Client: My target is a contact-dependent growth inhibition system immunity protein from Providencia: MITFRKLLTNSISTTEKHISPLDDWFYRIIDIPISNLSIEDICRAIRQKLFLETILPNARNILKDDPLAGEFYDGELIAAIASLSSDNIEQNIEIINEIKAILTSLDISEQSKDLQQDILKIMSY

My starting binder is a nanobody: EVQLVESGGGLVQPGRSLTLSCAASGFYSPLAIMGWYRQAPGKQRELVAAIRLVKTYYADSVKGRFTISRDNAKNSIYLQMNSLRPEDTALYYCAITVGASDLDVAVSRVNYWGQGTQVTVSS

Co-folded model of the target and the binder:
């Protein structure tokens, strides 16, 4: 099963002092199969732009089941995807187009203003 | 205490190459962004290159000539500078930023700085 540890090319020490909450999070999830990550962990990985070629297919699968998926609010996963940059999109265009197709099923007029803006941003990718 | 020690600076002729090294101590963070900045006399400090995990960033002025690399076992980064030009003359600083998601980190976001190593490109 694929994990963040398996995607790394260099060894990572577990004996050194960590100096940030982001590192603490990363060590907590580094050995969790990516297919088993929580929605919040997927959202954080996307916002941090970590291993997107592996993370975005998992996000796509979550969105297929629930286009409004989120841990803390409806559309949280959409919001995370809306944070991507042009380089991220170009390197992942096939999976981005699949995500765009899923989002076409949403009635954007029924969504909050923030979610409407996020969806429109993604559709412009 | 976090310390960053740069080395490898010097005086070189235009067109030549130089390798800078930065050793970090008192710190280890796999998701931290490590980078090189430079400051020429009378100029603002500017980002040259950055690295996190397998991703790199380069300023347009050095793209294709400079290469950043990292050795996690030595907690060190390197800057290979090829085809050096007089306008590359500057004090080069090693830097660490924690918590940022984009590698083009503004000077104001940097958490730790080294003391700098001078690179002078002159005939």
């Amino acid at each position: 099963m694929i994990t963040f540890r398996k995607l790394l090319t260099n060894s990572i020490s577990t004996t050194e002092k960590h100096i940030s909450p982001l590192d603490d999070w990363f060590y907590r999830i580094i050995d969790i199969p990516i297919s088993n990550l929580s929605i919040e962990d997927i959202c954080r990985a996307i916002r941090q732009k970590l291993f997107l070629e592996t993370i975005l297919p998992n996000a796509r699968n979550i969105l297929k089941d629930d286009p409004l998926a989120g841990e803390f609010y409806d559309g949280e996963l959409i919001a995370a995807i809306a944070s991507l940059s042009s380089d991220n999109i170009e390197q992942n265009i096939e999976i981005i187009n699949e995500i765009k197709a899923i989002l076409t099923s949403l009635d954007i007029s029924e969504q909050s203003k923030d979610l409407q803006q996020d969806i429109l941003k993604i559709m412009s990718y | 205490e976090v310390q960053l020690v740069e080395s490898g600076g010097g005086l070189v002729q235009p067109g030549r190459s130089l390798t800078l090294s930065c050793a970090a101590s008192g710190f280890y963070s796999p998701l931290a962004i490590m980078g090189w900045y430079r400051q020429a006399p009378g100029k603002q400090r500017e980002l040259v290159a950055a690295i996190r995990l397998v991703k790199t960033y380069y300023a347009d002025s050095v793209k294709g000539r400079f290469t950043i690399s990292r050795d996690n076992a030595k907690n060190s980064i390197y800057l290979q500078m090829n085809s050096l030009r007089p306008e590359d003359t500057a004090l080069y600083y090693c830097a660490i930023t924690v918590g940022a998601s984009d590698l083009d980190v503004a000077v104001s976001r940097v958490n730790y700085w080294g003391q700098g190593t001078q690179v002078t490109v002159s005939s």

What does the site look like?

Consultant: It mixes hydrophobic target residues, including I19, L22, F26, Y27, L50 and F51, with polar ones such as D23, Q48 and K49, spread over helices and loops. Numbering runs sequentially along each chain, without an antibody scheme.

The binder's CDR1 loop lays F27, Y28, P30 and L31 against this surface. In CDR2, R52 hydrogen-bonds to target Q48, and in CDR3, D102 forms a salt bridge with target K49. All structures and outcomes here are computed by comparing predicted interfaces, not measured.

Client: The starting design is our first baseline. Does R52N reduce binding to the target?

Consultant: Yes, it reduces predicted binding. Binder R52 hydrogen-bonds to both the backbone and side chain of target Q48, whereas asparagine, probably too short, finds no stable partner. Binder V54 picks up target L50, but contacts with target I12, F51 and Q91 are lost. The baseline stays.

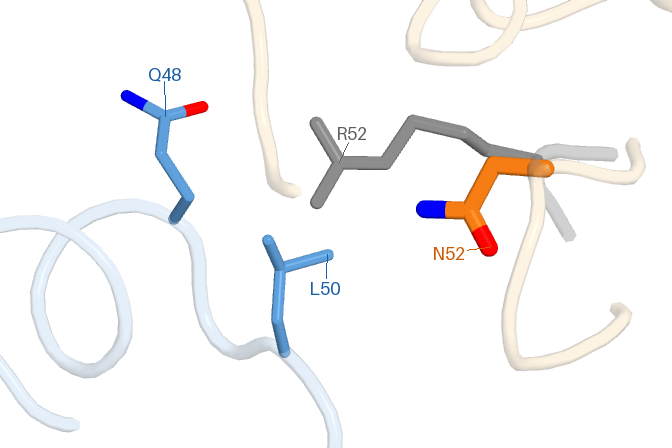
R52N beside target Q48 and L50, with the old side chain gray, the new one orange and target residues blue. Dashes in these pictures mark polar contacts in a single prediction; the text goes by what most predictions agree on, which may be fewer bonds.

Client: After S29N/L31I, does the binder attach better than before?

Consultant: No, it is predicted to attach far less well. In the baseline, S29 and the backbone of L31 hydrogen-bond to target D23, while the leucine rests against target L22, W25, F26 and L50. The variant cannot be placed reliably, so its contacts are unknown, and neither mutation can be blamed alone.

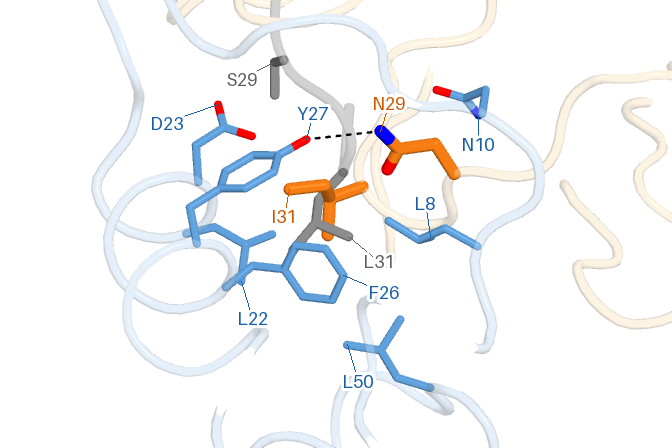
S29N/L31I with target L8, N10, L22, D23, F26, Y27 and L50.

Client: My colleague thinks the R52Q variant binds more poorly than the baseline. Is that true?

Consultant: Yes, the prediction agrees, by a large margin. No dependable binding arrangement emerges. Glutamine can form hydrogen bonds, but it lacks arginine's reach and charged tip, which may be needed to hold target Q48.

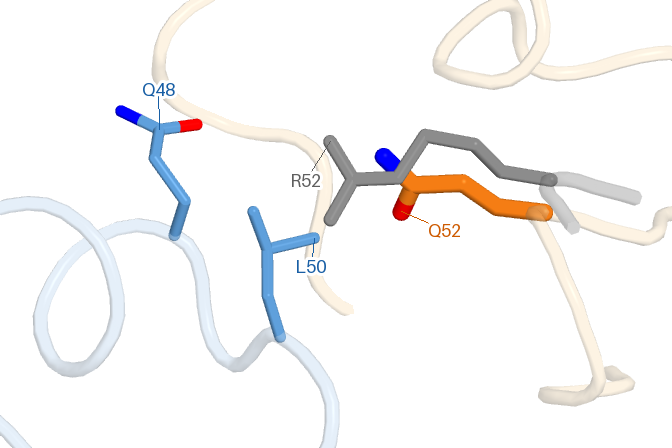
R52Q with target Q48 and L50.

Client: Does R109E, in CDR3, reduce binding?

Consultant: No, predicted binding holds. Neither arginine nor glutamate keeps in contact with the target here, which probably explains why reversing the charge matters so little. The baseline keeps R109.

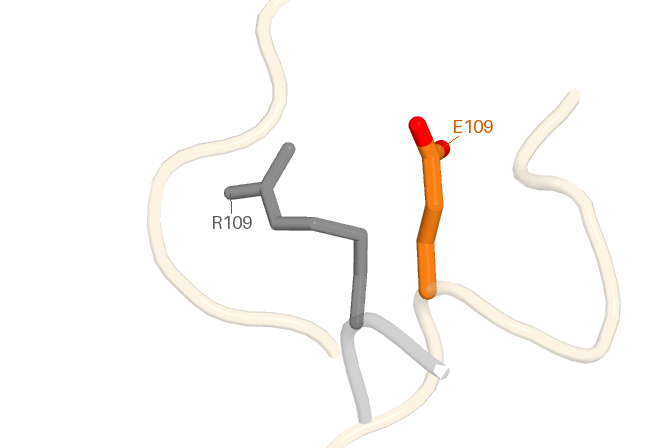
R109E, with no target residue near enough to be drawn.

Client: Could you say whether F27N/D102E makes the binder attach better?

Consultant: It is expected to attach less well. The mutations replace the CDR1 ring lying against target I19 and lengthen the CDR3 acid paired with target K49. The variant's position is uncertain, so I cannot tell whether the salt bridge survives or which mutation does the harm.

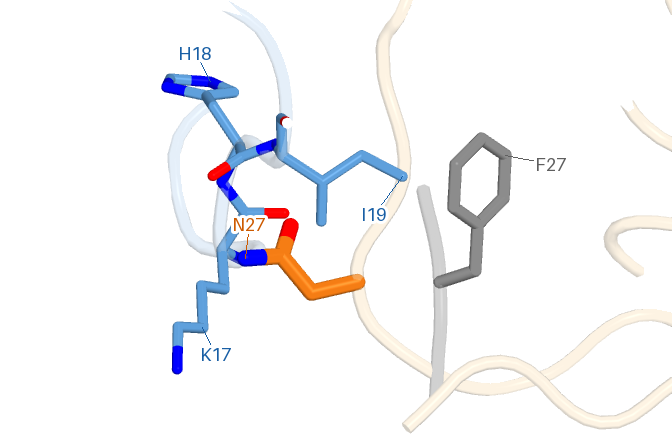
F27N, laid onto the earlier design's pose, with target K17, H18 and I19.

Client: Is my colleague right that F27G binds more poorly than the baseline?

Consultant: No, it is predicted to bind more strongly. Phenylalanine lies against target I19, while glycine only grazes K17 and I19. However, binder V2 now meets I19, and binder P30 gains contact with target D23. Removing the ring may let the neighboring residues settle closer. F27G joins the baseline.

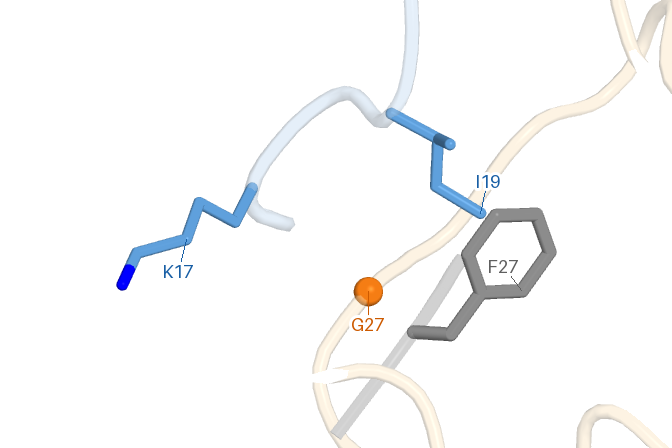
F27G with target K17 and I19.

Client: Does P30I/S101T reduce binding relative to that new baseline?

Consultant: No, it increases computed binding, and both mutations are carried forward. In CDR1, I30 keeps proline's packing against target F26 and Y27, though not against I12 and D23. In CDR3, T101 keeps serine's contact with target Q48 and adds packing and a hydrogen bond to K49.

The framework also engages, with binder R70's backbone bonding to target N10 and binder N72 touching target I12. Meanwhile, binder L31 loses target W25, and binder D102 loses its salt bridge. Isoleucine plausibly suits the aromatic patch, and threonine offers an extra methyl for packing, but the trial does not separate their effects.

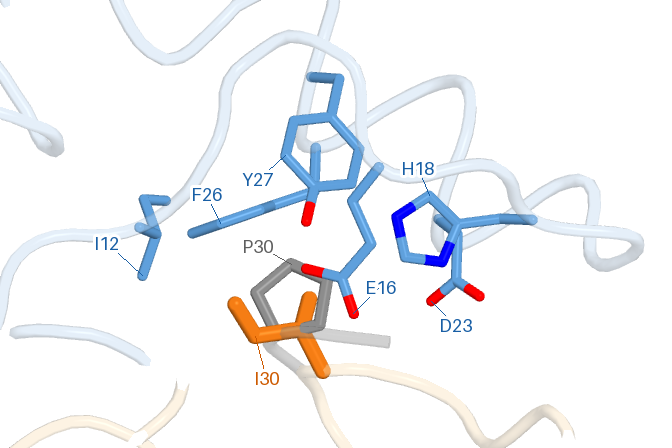
P30I with target I12, E16, H18, D23, F26 and Y27.

Client: With Y28V/D104R, does the binder attach better than before?

Consultant: Yes, it is modelled to attach better, and both mutations enter the baseline. Binder D104 sits near target D87, a like charge, and arginine turns that pairing into a salt bridge. Position 28 is now peripheral, with tyrosine skimming target H18 and valine skimming I19.

Binder N72 loses target I12, and T101 loses its hydrogen bond to target K49. The charge reversal is an appealing explanation for the gain, but neither mutation is tried alone.

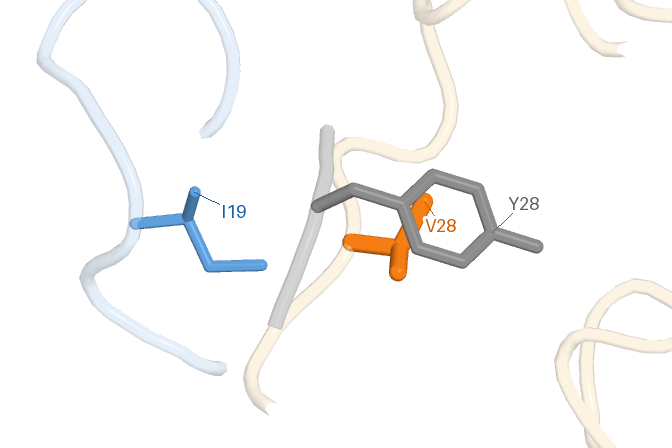
Y28V with target I19.

Client: My colleague expects L53F, in CDR2, to bind more poorly. What is your opinion?

Consultant: The prediction supports your colleague, so L53 stays. Leucine fits against target L8, F26 and F51. Phenylalanine keeps L8 and F51 but trades F26 for L50. Both side chains are hydrophobic, so the difference probably lies in shape, with the flat ring fitting less well.

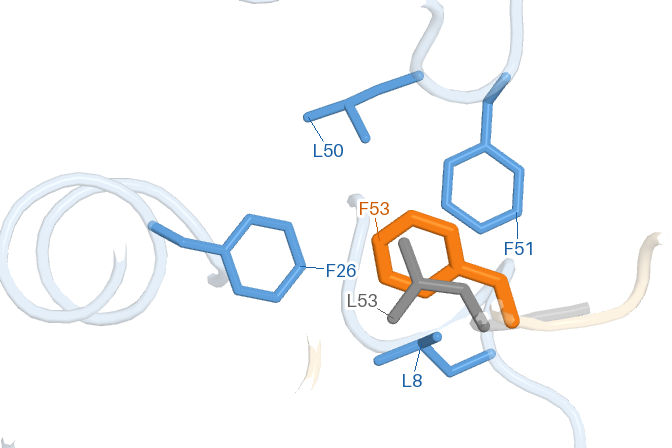
L53F with target L8, F26, L50 and F51.

Client: Does T101G/R109A reduce binding?

Consultant: Yes, it lowers predicted binding. Binder T101 rests on target Q48 and K49, which glycine hardly reaches, while position 109 has no lasting contact either way. Binder I30 loses the backbone hydrogen bond it makes to target D23 in the current baseline, and R52 loses its bond to target Q48's side chain.

New bonds, from binder R52 to target K49's backbone and from binder D102 to target S85, apparently do not compensate. Lost threonine packing is a plausible cause, though it is not isolated.

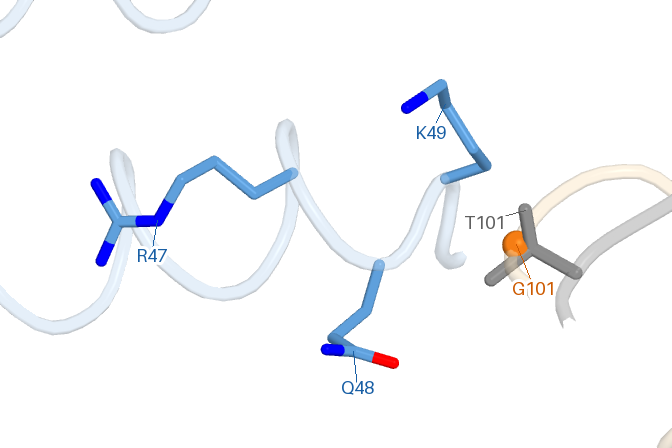
T101G with target R47, Q48 and K49.

Client: After G27L, does the binder attach better?

Consultant: No, it is predicted to attach about as before, so G27 remains. Leucine makes real contact with target I19, which glycine only brushes. That packing brings no clear gain, suggesting that covering I19 from this position is worth little.

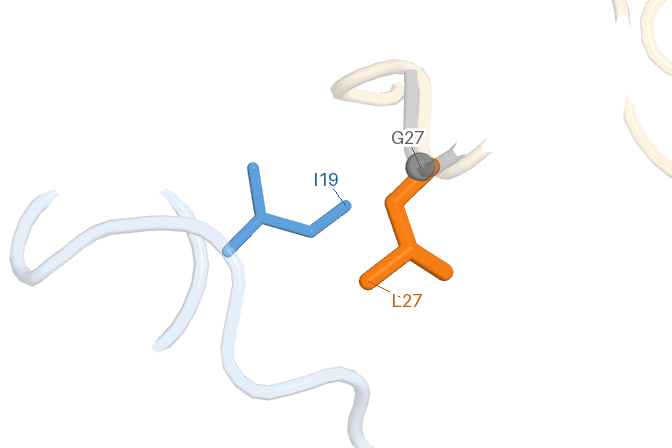
G27L with target I19.

Client: Is it true, as my colleague thinks, that L31V/K55H binds more poorly than the baseline?

Consultant: Yes, its computed binding is weaker. Valine at binder position 31 keeps target L22 and F26 but no longer reaches L50. In CDR2, K55 only grazes target Q91, whereas histidine leans on target F51 and hydrogen-bonds to its backbone. Shortening L31 may cost more than histidine adds, but their separate effects are unknown. Neither is kept.

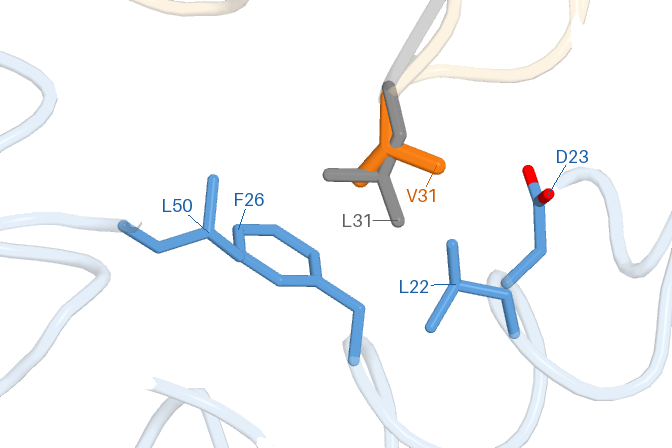
L31V with target L22, D23, F26 and L50.

Client: Does R52F/T101E reduce binding?

Consultant: Yes, predicted binding falls sharply. Phenylalanine lies against target L50 but cannot supply arginine's hydrogen bonds to Q48. Glutamate gives up threonine's packing on target Q48 and K49, merely skimming K49 and S85 without forming a salt bridge. Binder I30 also loses its bond to target D23, and L53 leaves target F26, so the disturbance seems to spread across the interface.

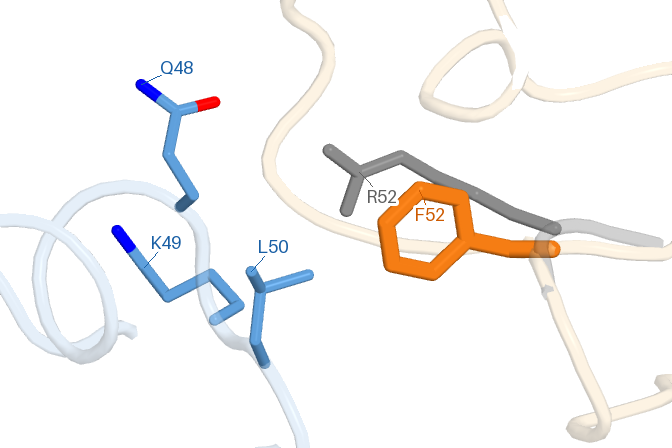
R52F with target Q48, K49 and L50.

Client: Could you say whether I30H/R52Q improves attachment?

Consultant: The binder is expected to attach far less well. In the baseline, I30 sits against target I12, F26 and Y27, and R52 holds target Q48. The variant has no trustworthy placement to compare. Histidine may be too polar for that patch, but R52Q alone is very damaging in its earlier trial, so this says little about I30H itself.

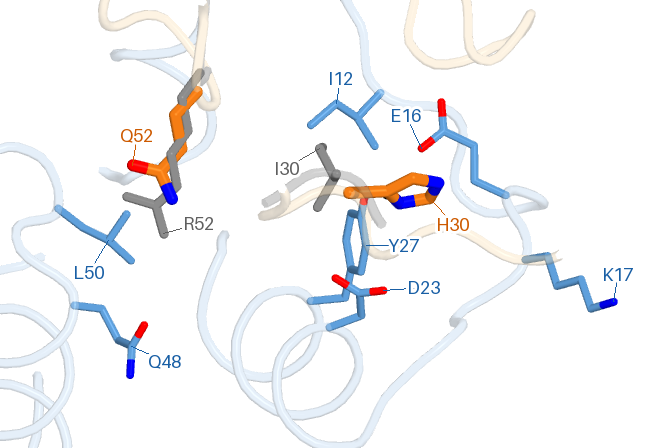
I30H/R52Q with target I12, E16, K17, D23, Y27, Q48 and L50.

Client: My colleague suspects that L31T/T101Y binds more poorly. Do you agree?

Consultant: Yes, far more poorly in the prediction. Of leucine's target partners L22, F26 and L50, the smaller, more polar threonine retains only L22. Tyrosine still covers target Q48 and K49 and adds a hydrogen bond to Q48, but binder R52 loses its own bond to that side chain. Binder I30 also loses target I12 and its bond to D23. Poorer hydrophobic filling and competition for Q48 could both contribute.

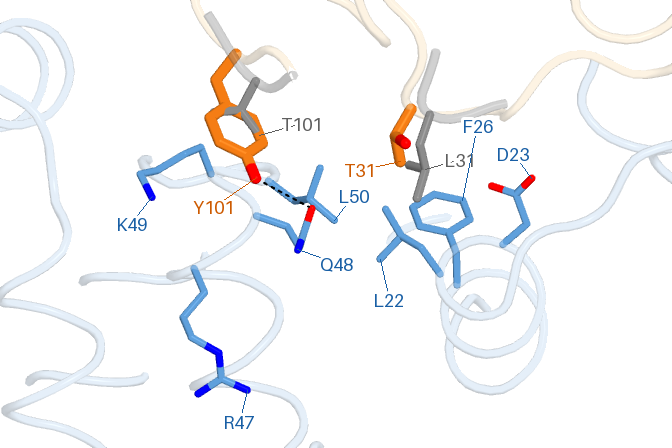
L31T/T101Y with target L22, D23, F26, R47, Q48, K49 and L50.

Client: Does R52Q/T101K reduce binding?

Consultant: Yes, it greatly reduces modelled binding. Glutamine loses the hydrogen bonds to target Q48 and only brushes L50. Lysine keeps contact with target Q48 but not K49, perhaps because their positive charges repel. Binder L31 also lets go of target L50. Losing R52 could be enough to explain the drop, so lysine's share is unclear.

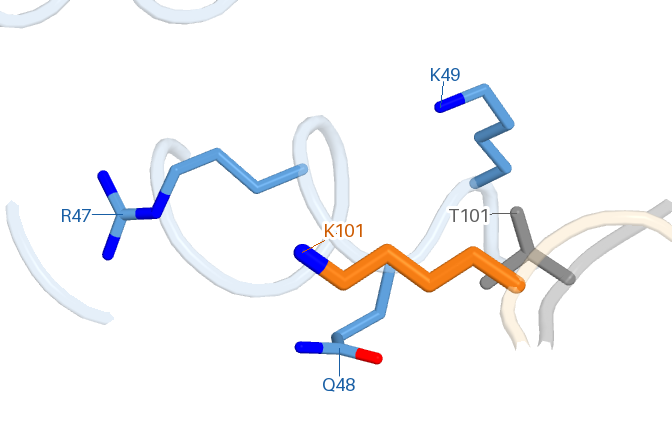
T101K with target R47, Q48 and K49.

Client: After V28F, does the binder attach better than before?

Consultant: No, it is predicted to attach less well. Valine scarcely meets target I19, while F28 makes a backbone-to-backbone hydrogen bond with it, and binder S29 gains contact there too. But binder L53 loses target F26. The bulky residue may shift the binder toward I19 at the expense of more useful packing.

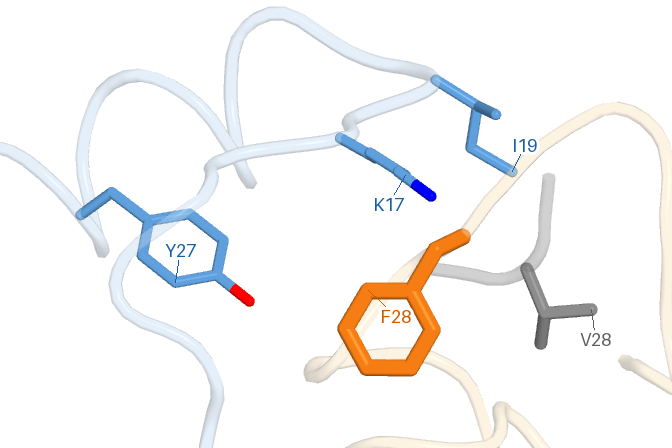
V28F with target K17, I19 and Y27.

Client: Which design is best overall?

Consultant: The one carrying F27G/Y28V/P30I/S101T/D104R. Its predicted binding is far better than the starting design's, and its interface is modelled with confidence. Its sequence is: EVQLVESGGGLVQPGRSLTLSCAASGGVSILAIMGWYRQAPGKQRELVAAIRLVKTYYADSVKGRFTISRDNAKNSIYLQMNSLRPEDTALYYCAITVGATDLRVAVSRVNYWGQGTQVTVSS

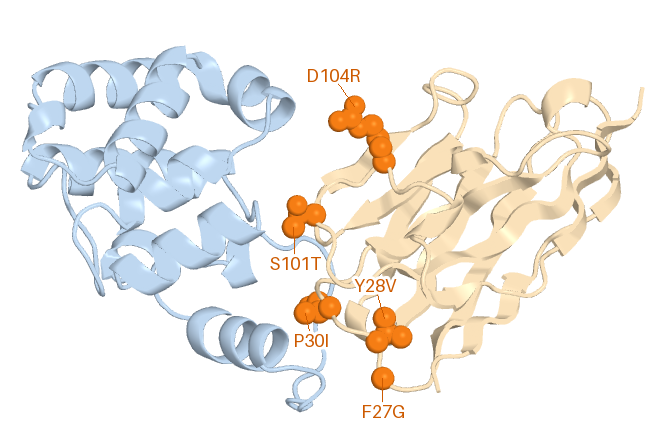
The whole final complex, with the target pale blue, the binder pale orange and side chains that differ from the start as orange spheres.

Client: So what does this target want from a binder?

Consultant: The predictions favor aliphatic side chains over its hydrophobic patch. Binder I30 covers target I12, F26 and Y27, binder L31 covers L22, F26 and L50, and binder L53 and V54 share L8 and F51, with L53 also reaching F26.

Around that patch they favor specific polar partners, most clearly arginine at binder position 52 for target Q48. Binder S29 and the I30 backbone hydrogen-bond to target D23. A compact threonine at 101 fits against target Q48 and K49, and arginine at 104 pairs with target D87, although each arrives alongside another mutation.

Binder position 27 accepts glycine or leucine, and 109 tolerates a charge reversal. The predictions argue against replacing R52 and against phenylalanine at 27, 28 or 53. Less directly, the paired trials discourage shrinking L31 or exchanging T101 for glycine or a bulky or charged residue. Avoid adding a contact at the edge if it costs packing on target F26 or the hydrogen bonds to Q48.